Designing an antibody Fv against an Asgard GIY-YIG domain

A surface that mixes charged and nonpolar side chains poses a chemical problem: a binder must cover the nonpolar parts while giving partners to the charges it takes out of water. The target here, a GIY-YIG domain-containing protein from the Asgard group, presented such a surface, with arginines and lysines among acidic residues, alanine and methionine.

Target sequence: MYFVYIIETEDGTYYTGMTNDLARRFQEHLSGNSKSAAYLKMHKPEYVVYMTECSTRADAMCLEQQLKKDYNLKMERIGPRRDIREVIDTELSYR

Starting Fv: VH: EVQLVQSGAEVKKPGASVKVSCKASGYTFTDYLMHWVRQAPGQGLEWIGYIFPYNGTTTYRRKFQGRVTMTADTSTSTVYMELSSLRSEDTAVYYCAREGDDSDAFEYWGQGTLVTVSS VL: DVQVTQSPSSLSASVGDRVTITCRSSQSPTNIDDAISISWYLHKPGKAPQLLIYEDSRRASGVPDRFSGSGSGTDFTLTISSLQPEDFATYYCQQGQVGLWTFGQGTKVEIK

Computed backbone of the complex, before any changes:
């Protein structure tokens, strides 16, 4: 089970990623150090603005690639802001 | 467990072609890129390209464009790399490698296939 | 045509030494949104390469904490805090951004 997501940073930029464990990956991104994505070390994550579940890793890879390549598609998919810390808390509560 | 098992060593003459196989097991074959890397004697690692078995999409380093062809057989979970118009400088150990779950670094490697191009 | 240059090409060290290897990408990071990401591999003759570090500083599963990575922009460093007998090998950095993968030329770490 894989998720594709878009994070809005505190300085108003966007980062597209995918993971099989949202809580772990978002906690890593918030750490801002050795486990965070290189981009998010320099652009502090603040909100999740898109998140969807994919049944296969291949489908997630294809969608992530499309969102990284196509700015108009990325902007079309962006929705309401959710505080990334609240998303983490929600994901951990399912455990 | 993830395993990548490559075909055996090959000896070829200049101008010939070689086709190396990489059989994957322990994961969903179509969910990951498969890369090819070589190391010539006394030289460093050199990335050749990748194939995405999901849709057959390939990307090759420019140096190899026109001489390399990668294919995937999803029924056998096997990737092939064919290198044509062989020269002596193509003598190398050829590796297949799979990307990681959360990264594009090469987490799993085949055992390597020695290809010797001799006059 | 991205080039990745390691320094030094080789070094001699004793068990217990602190070893530092540097990696420099020829790609300028003028596009801030395309930050360069570096991986590090260990390679011994007759064996497949082994991933040590990915995304600049993340240790791969099972890699001892004496291995650490750091850096940003175009300059990156692998550090081995206390060299062990099994660490005598050739080390490669690799850039994995913008859809291309490029290895450095390697750094051979030899016993003094």
């Amino acid at each position: 089970m894989y998720f594709v997501y878009i994070i809005e940073t505190e300085d108003g930029t966007y980062y597209t990623g995918m993971t099989n464990d949202l809580a772990r990956r978002f906690q890593e991104h918030l750490s801002g150090n050795s486990k965070s994505a290189a981009y998010l070390k320099m652009h502090k994550p603040e909100y999740v603005v898109y998140m969807t579940e994919c049944s296969t890793r291949a489908d997630a890879m294809c969608l992530e690639q499309q969102l990284k390549k196509d700015y108009n598609l990325k902007m079309e998919r962006i929705g309401p802001r959710r505080d990334i810390r609240e998303v983490i808390d929600t994901e951990l509560s399912y455990r | 467990e993830v395993q990548l098992v490559q075909s055996g060593a090959e000896v070829k003459k200049p101008g010939a072609s070689v086709k190396v196989s990489c059989k994957a097991s322990g994961y969903t074959f179509t969910d990951y890129l498969m890369h090819w890397v070589r190391q010539a004697p006394g030289q460093g690692l050199e990335w050749i390209g990748y194939i995405f078995p999901y849709n057959g999409t390939t990307t090759y380093r420019r140096k190899f464009q026109g001489r390399v062809t990668m294919t995937a057989d999803t029924s056998t979970s096997t990737v092939y790399m064919e290198l044509s118009s062989l020269r002596s400088e193509d003598t190398a150990v050829y590796y297949c490698a799979r990307e990681g779950d959360d990264s594009d670094a090469f987490e799993y490697w085949g055992q390597g296939t020695l290809v010797t191009v001799s006059s | 045509d991205v080039q990745v240059t390691q320094s030094p090409s080789s070094l001699s060290a004793s068990v217990g030494d602190r070893v530092t290897i540097t990696c420099r990408s020829s790609q300028s990071p003028t596009n801030i949104d395309d930050a360069i990401s570096i991986s590090w591999y260990l390679h011994k003759p007759g064996k497949a390469p082994q991933l040590l570090i990915y995304e600049d500083s993340r240790r791969a599963s099972g890699v001892p904490d004496r291995f650490s990575g750091s850096g940003s922009g175009t300059d990156f460093t692998l550090t081995i805090s206390s060299l062990q007998p099994e660490d005598f090998a050739t080390y490669y950095c690799q850039q994995g951004q913008v859809g291309l993968w490029t290895f450095g030329q390697g750094t051979k770490v030899e016993i003094k």

All structures and binding effects were computed rather than measured, and may not hold in reality. Numbering is sequential along each chain, and binder residues are labelled VH or VL. Each variant was compared with the working design, the best up to that point.

1. With VH D31W, in CDR-H1, predicted affinity fell. The aspartate had rested against target Arg57, hydrogen-bonded to it through its own backbone, and bonded to the backbone of target Arg57 and Ala58. The variant could not be placed reliably, but a bulky indole was probably a poor substitute for a small hydrogen-bond acceptor so near the target's main chain.

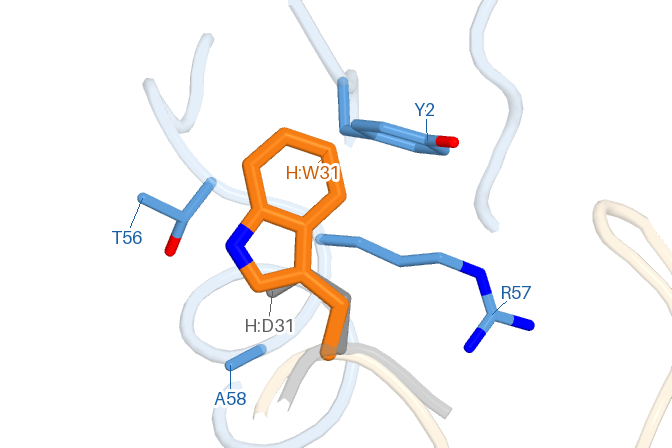
VH D31W, with the old side chain in gray, the new one in orange, and target Tyr2, Thr56, Arg57 and Ala58 in blue. These views use one predicted model apiece and draw its polar contacts as dashes; the text counts only contacts that most of the models share.

2. VH D31F was predicted to impair binding. Its contacts were uncertain, but a phenyl ring cannot reproduce the aspartate's hydrogen bonds to the backbone of target Arg57 and Ala58. Together, the two aromatic variants suggested that this position suited a small polar group better than a ring.

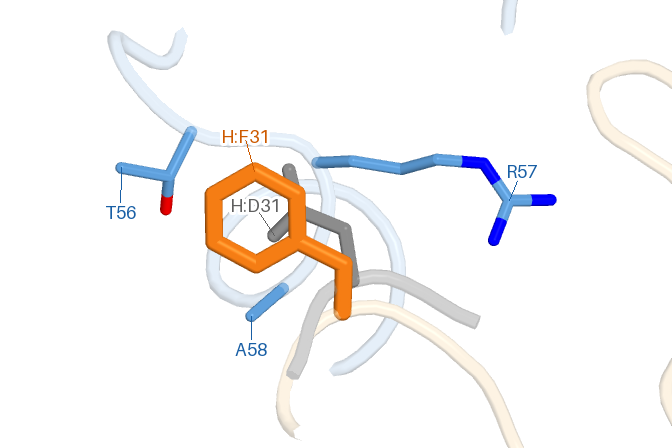
VH D31F beside target Thr56, Arg57 and Ala58.

3. VL V98S, in CDR-L3, was predicted to improve binding and entered the working design. Neither valine nor the smaller, polar serine touched the target consistently, and elsewhere VH Asp31 lost its hydrogen bond to the backbone of target Arg57. The contacts did not explain the gain.

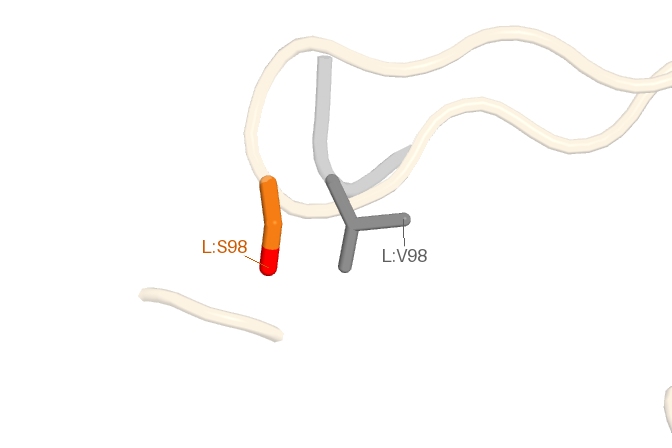
VL V98S, with no target residue near enough to be drawn.

4. The design combining VH Y32R and VL D33N was expected to be a much weaker binder, and it yielded no dependable model. VH Tyr32 had lain against target Arg57, whereas VL Asp33, in CDR-L1, had no regular partner. Placing one arginine beside another may have caused repulsion, although the two edits were not tested separately.

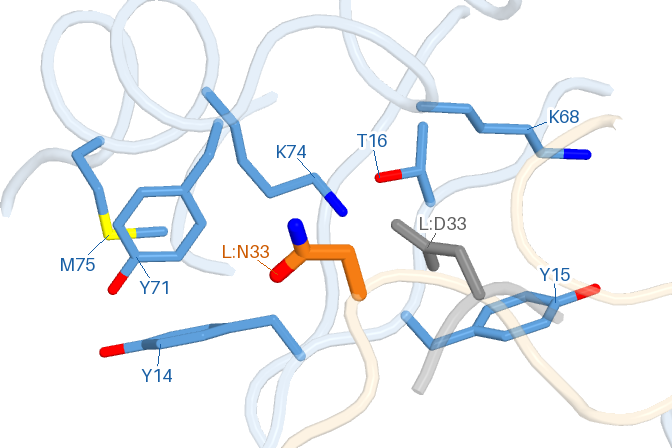
VL D33N among target residues including Tyr14, Lys68, Tyr71 and Lys74.

5. After VH Y54W, in CDR-H2, predicted affinity fell sharply. The tyrosine had covered Ala58 and Cys62 on a target helix and hydrogen-bonded to target Asp59. Where the tryptophan would sit remained unclear. It is larger and lacks the hydroxyl, so it plausibly could not combine that packing with that bond.

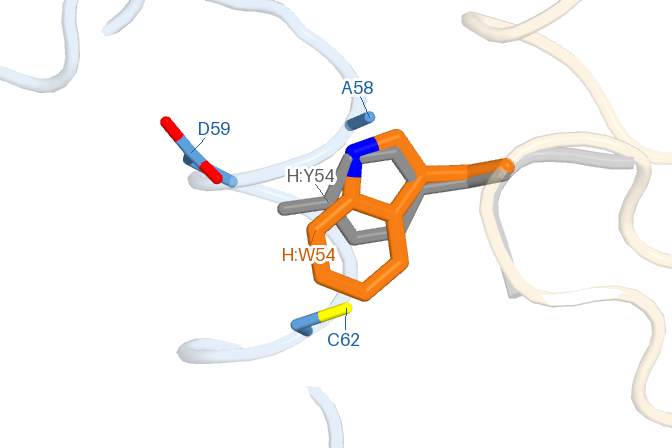
VH Y54W laid onto the earlier design's pose, near target Ala58, Asp59 and Cys62.

6. VH D31W together with VH F52I was predicted to be very damaging. Besides removing the aspartate that engaged target Arg57 and Ala58, this design put a branched side chain in place of the CDR-H2 ring lying on target Ala58 and Met61. No trustworthy pose emerged. The loss exceeded that of design 1, hinting that the flat ring mattered, but the working design had changed in between.

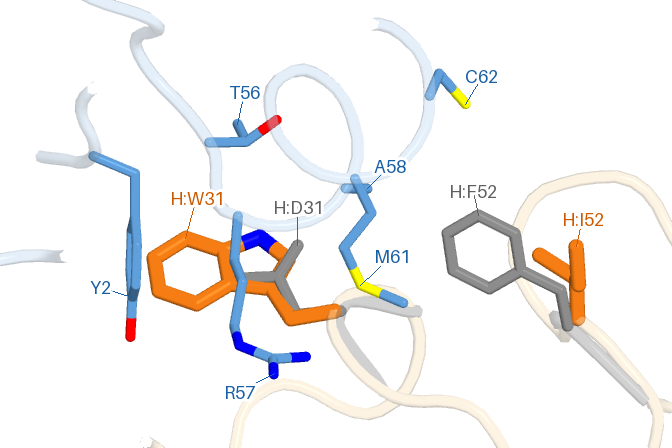
VH D31W and F52I laid onto the earlier design's pose, with target residues including Arg57, Ala58 and Met61.

7. Pairing VH Y54T with VL R58K lowered predicted affinity greatly and left the binding geometry unresolved. VL Arg58, in CDR-L2, had formed a salt bridge with target Glu28 and leaned on target Lys35, close to the like charges of target Arg24 and Arg25. Lysine kept its charge, while threonine was probably too short to replace the tyrosine at target Ala58, Asp59 and Cys62. Either edit could have contributed.

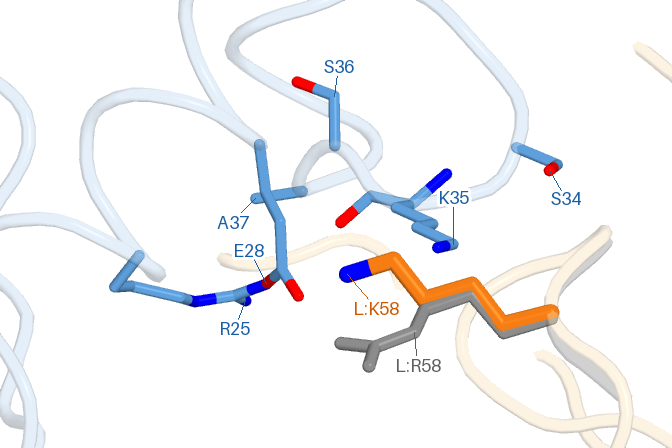
VL R58K laid onto the earlier design's pose, with target residues including Arg25, Glu28 and Lys35.

8. VH Y32H, in CDR-H1, was predicted to impair binding severely. The new contacts could not be established, but histidine offers less ring surface than the tyrosine that had lain against target Arg57. A need for a broad aromatic face here would also fit design 4.

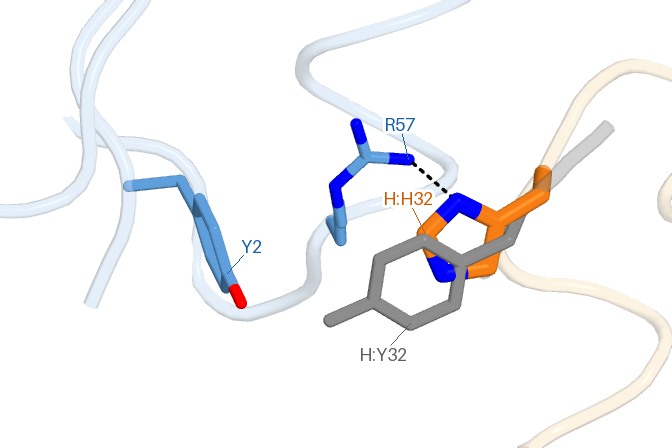
VH Y32H beside target Tyr2 and Arg57.

9. VL D33W gave a design expected to be a weaker binder. The aspartate had made no lasting contact with the target, and the variant could not be positioned with confidence. Exchanging a small acid for a large aromatic group thus had a cost that the contacts did not account for.

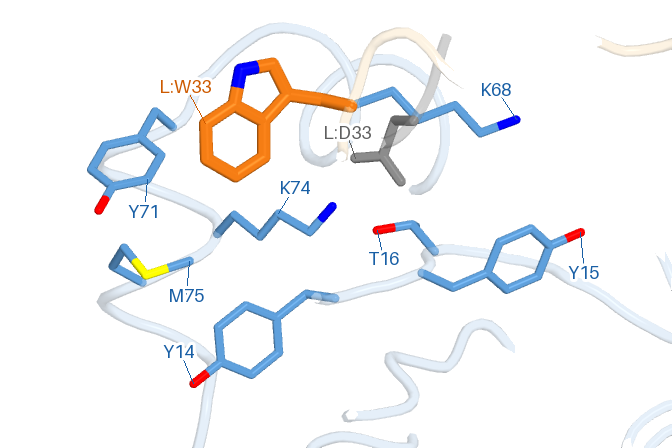
VL D33W among target residues including Tyr14, Tyr15, Tyr71 and Met75.

10. With VH E99D and VH D102P, both in CDR-H3, predicted affinity dropped steeply. VH Glu99 had formed a salt bridge with target Arg57, and VH Asp102 another with target Arg24. The first edit shortened an acid's reach, while the second removed a charge and constrained the backbone. Both bridges may have suffered, though no reliable structure showed this.

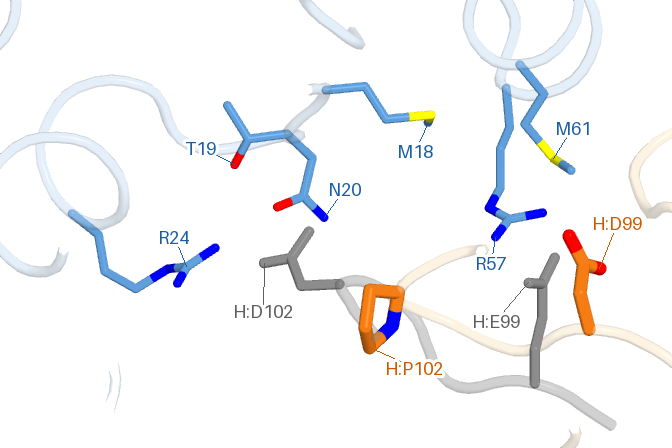
VH E99D and D102P with target residues including Arg24, Arg57 and Met61.

11. VH F52I and VL R58Y were jointly predicted to be highly damaging. They removed the ring that had covered target Ala58 and Met61 and the positive charge that had paired with target Glu28. The resulting pose was uncertain, and the loss could have reflected poorer packing, the missing salt bridge or both.

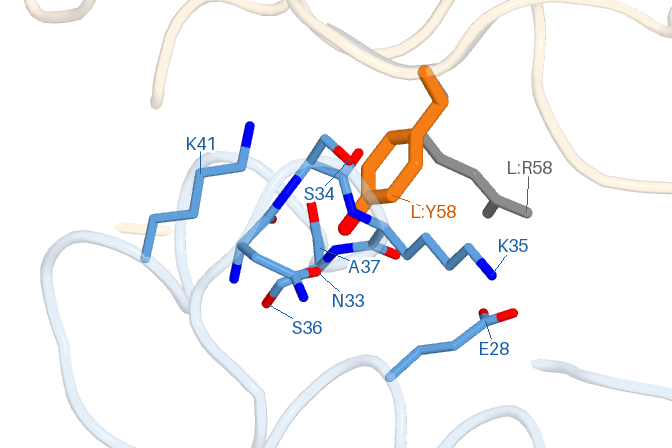
VL R58Y laid onto the earlier design's pose, with target residues including Glu28, Ser34 and Lys35.

12. The design carrying VH G100P was expected to be a far weaker binder. This CDR-H3 glycine had hydrogen-bonded to target Arg57 through its backbone. Proline lacks the amide hydrogen and excludes many conformations open to glycine, so it may have distorted the loop, but the model was too uncertain to tell.

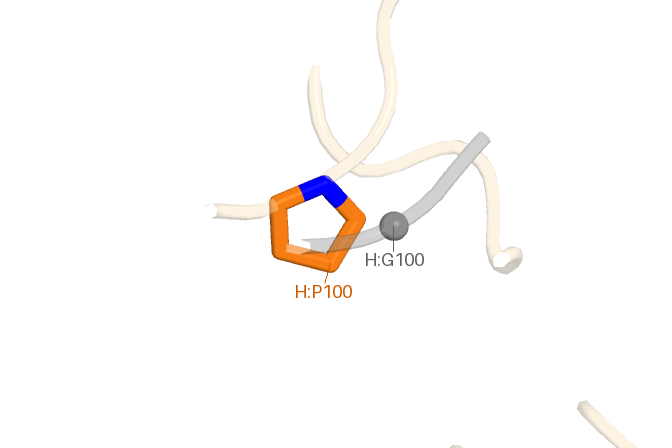
VH G100P, with no target residue within drawing distance.

13. VL I36V with VL R58S was predicted to impair binding. The CDR-L1 isoleucine had only grazed target Ala38, and valine found no stable partner. Serine hydrogen-bonded to the backbone of target Ser34 but gave up the arginine's salt bridge to target Glu28 and its packing against target Lys35. VL Glu55 also lost its bridge to target Arg25. Relief from repulsion by target Arg24 and Arg25 apparently did not repay these losses.

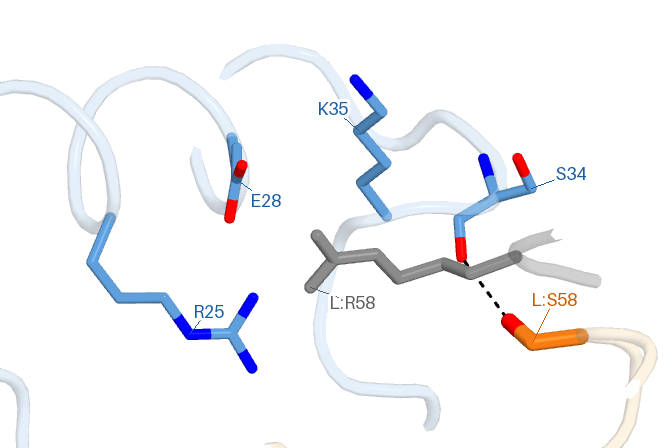
VL R58S near target Arg25, Glu28, Ser34 and Lys35.

14. With VL G96E, in CDR-L3, predicted affinity rose greatly, and the edit joined VL V98S in the working design. Glycine had made no consistent contact, whereas glutamate formed a salt bridge with target Lys35. Giving a lysine an acidic partner probably helped, but the binder also shifted on the target, so the gain may have extended beyond that bridge.

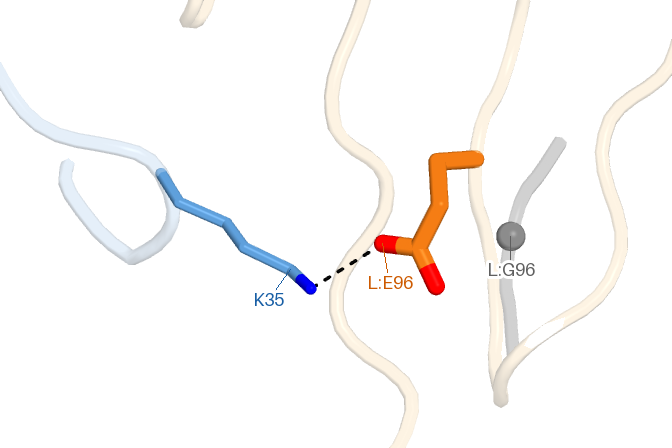
VL G96E beside target Lys35.

15. VL D33E and VL A35Y, both in CDR-L1, were together predicted to be advantageous and were kept. The aspartate had merely brushed target Lys68, and the alanine target Lys35. Both new residues made backbone-to-backbone hydrogen bonds with Tyr14, on a target strand. VL Glu33 also rested against that tyrosine and hydrogen-bonded to target Tyr71, while VL Tyr35 lay against target Thr9 and Tyr15. Elsewhere, VH Asp102 lost its packing with target Thr19 and came near the like charge of target Glu28. Engaging the strands seemed to outweigh these costs, though neither edit could be credited alone.

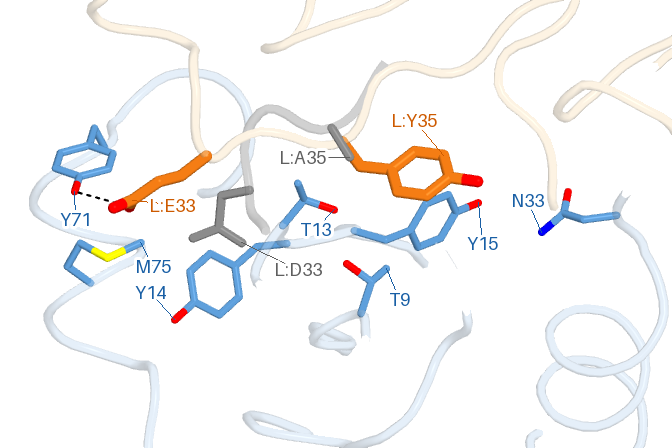
VL D33E and A35Y, with the old binder laid onto the new pose, near target residues including Thr9, Tyr14, Tyr15 and Tyr71.

16. VH T30D, in CDR-H1, was predicted to be strongly damaging. Threonine and aspartate alike only skimmed target Ala58, although VH Asp102 lost its packing against target Arg25. The local contacts did not explain so large a loss, and the added charge may have acted indirectly.

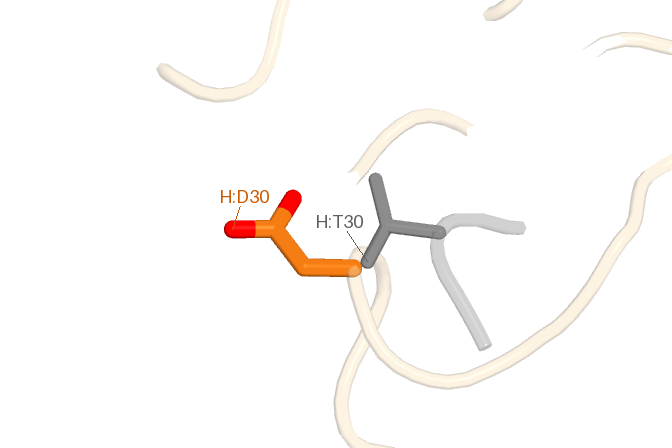
VH T30D, with no target residue close enough to appear.

The best design overall was design 15, which carried VL D33E, A35Y, G96E and V98S with VH unchanged. It was expected to be a much stronger binder than the start, and its interface was modelled with confidence.

Final Fv: VH: EVQLVQSGAEVKKPGASVKVSCKASGYTFTDYLMHWVRQAPGQGLEWIGYIFPYNGTTTYRRKFQGRVTMTADTSTSTVYMELSSLRSEDTAVYYCAREGDDSDAFEYWGQGTLVTVSS VL: DVQVTQSPSSLSASVGDRVTITCRSSQSPTNIEDYISISWYLHKPGKAPQLLIYEDSRRASGVPDRFSGSGSGTDFTLTISSLQPEDFATYYCQQEQSGLWTFGQGTKVEIK

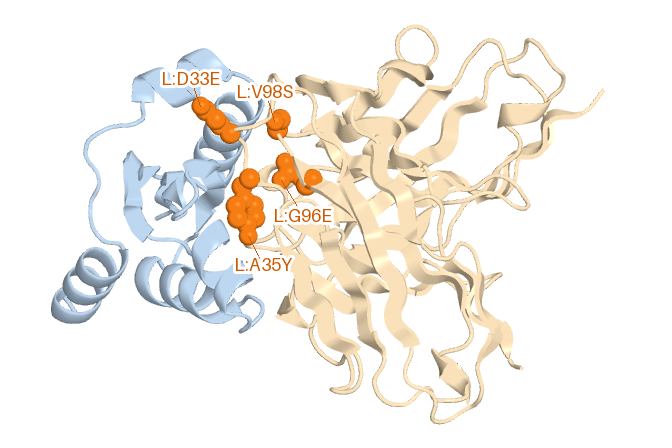
The final complex, with the target in pale blue, the binder in pale orange and the side chains that differ from the start as orange spheres.

Against this target, the predictions favored a VH fitted closely to the helix bearing target Arg57 through Cys62. That meant a small polar aspartate at VH 31, tyrosine at VH 32 against target Arg57, and tyrosine at VH 54 to combine packing with a hydrogen bond. Glycine was preferred to proline at VH 100. Phenylalanine at VH 52 covered the helix's nonpolar side chains, although it was changed only in paired edits.

Around this patch, the predictions favored complementary charges. Glutamate at VL 96 reached a lysine, target Lys35 at first and target Lys68 in the final model. In that model VH Asp102 paired with target Arg24, VH Asp104 with target Lys68, VL Asp34 with target Lys74, VL Glu55 with target Arg25, and VL Arg58 with target Glu28. Glutamate at VL 33 and tyrosine at VL 35 together extended the interface onto the target's strands.

The predictions disfavored bulky aromatics at VH 31 and VL 33, resized rings at VH 32 and VH 54, and every design that put proline in CDR-H3 or replaced VL Arg58. Extra negative charge was favored at VL 96, where it found a basic partner, but not at VH 30, where it found none.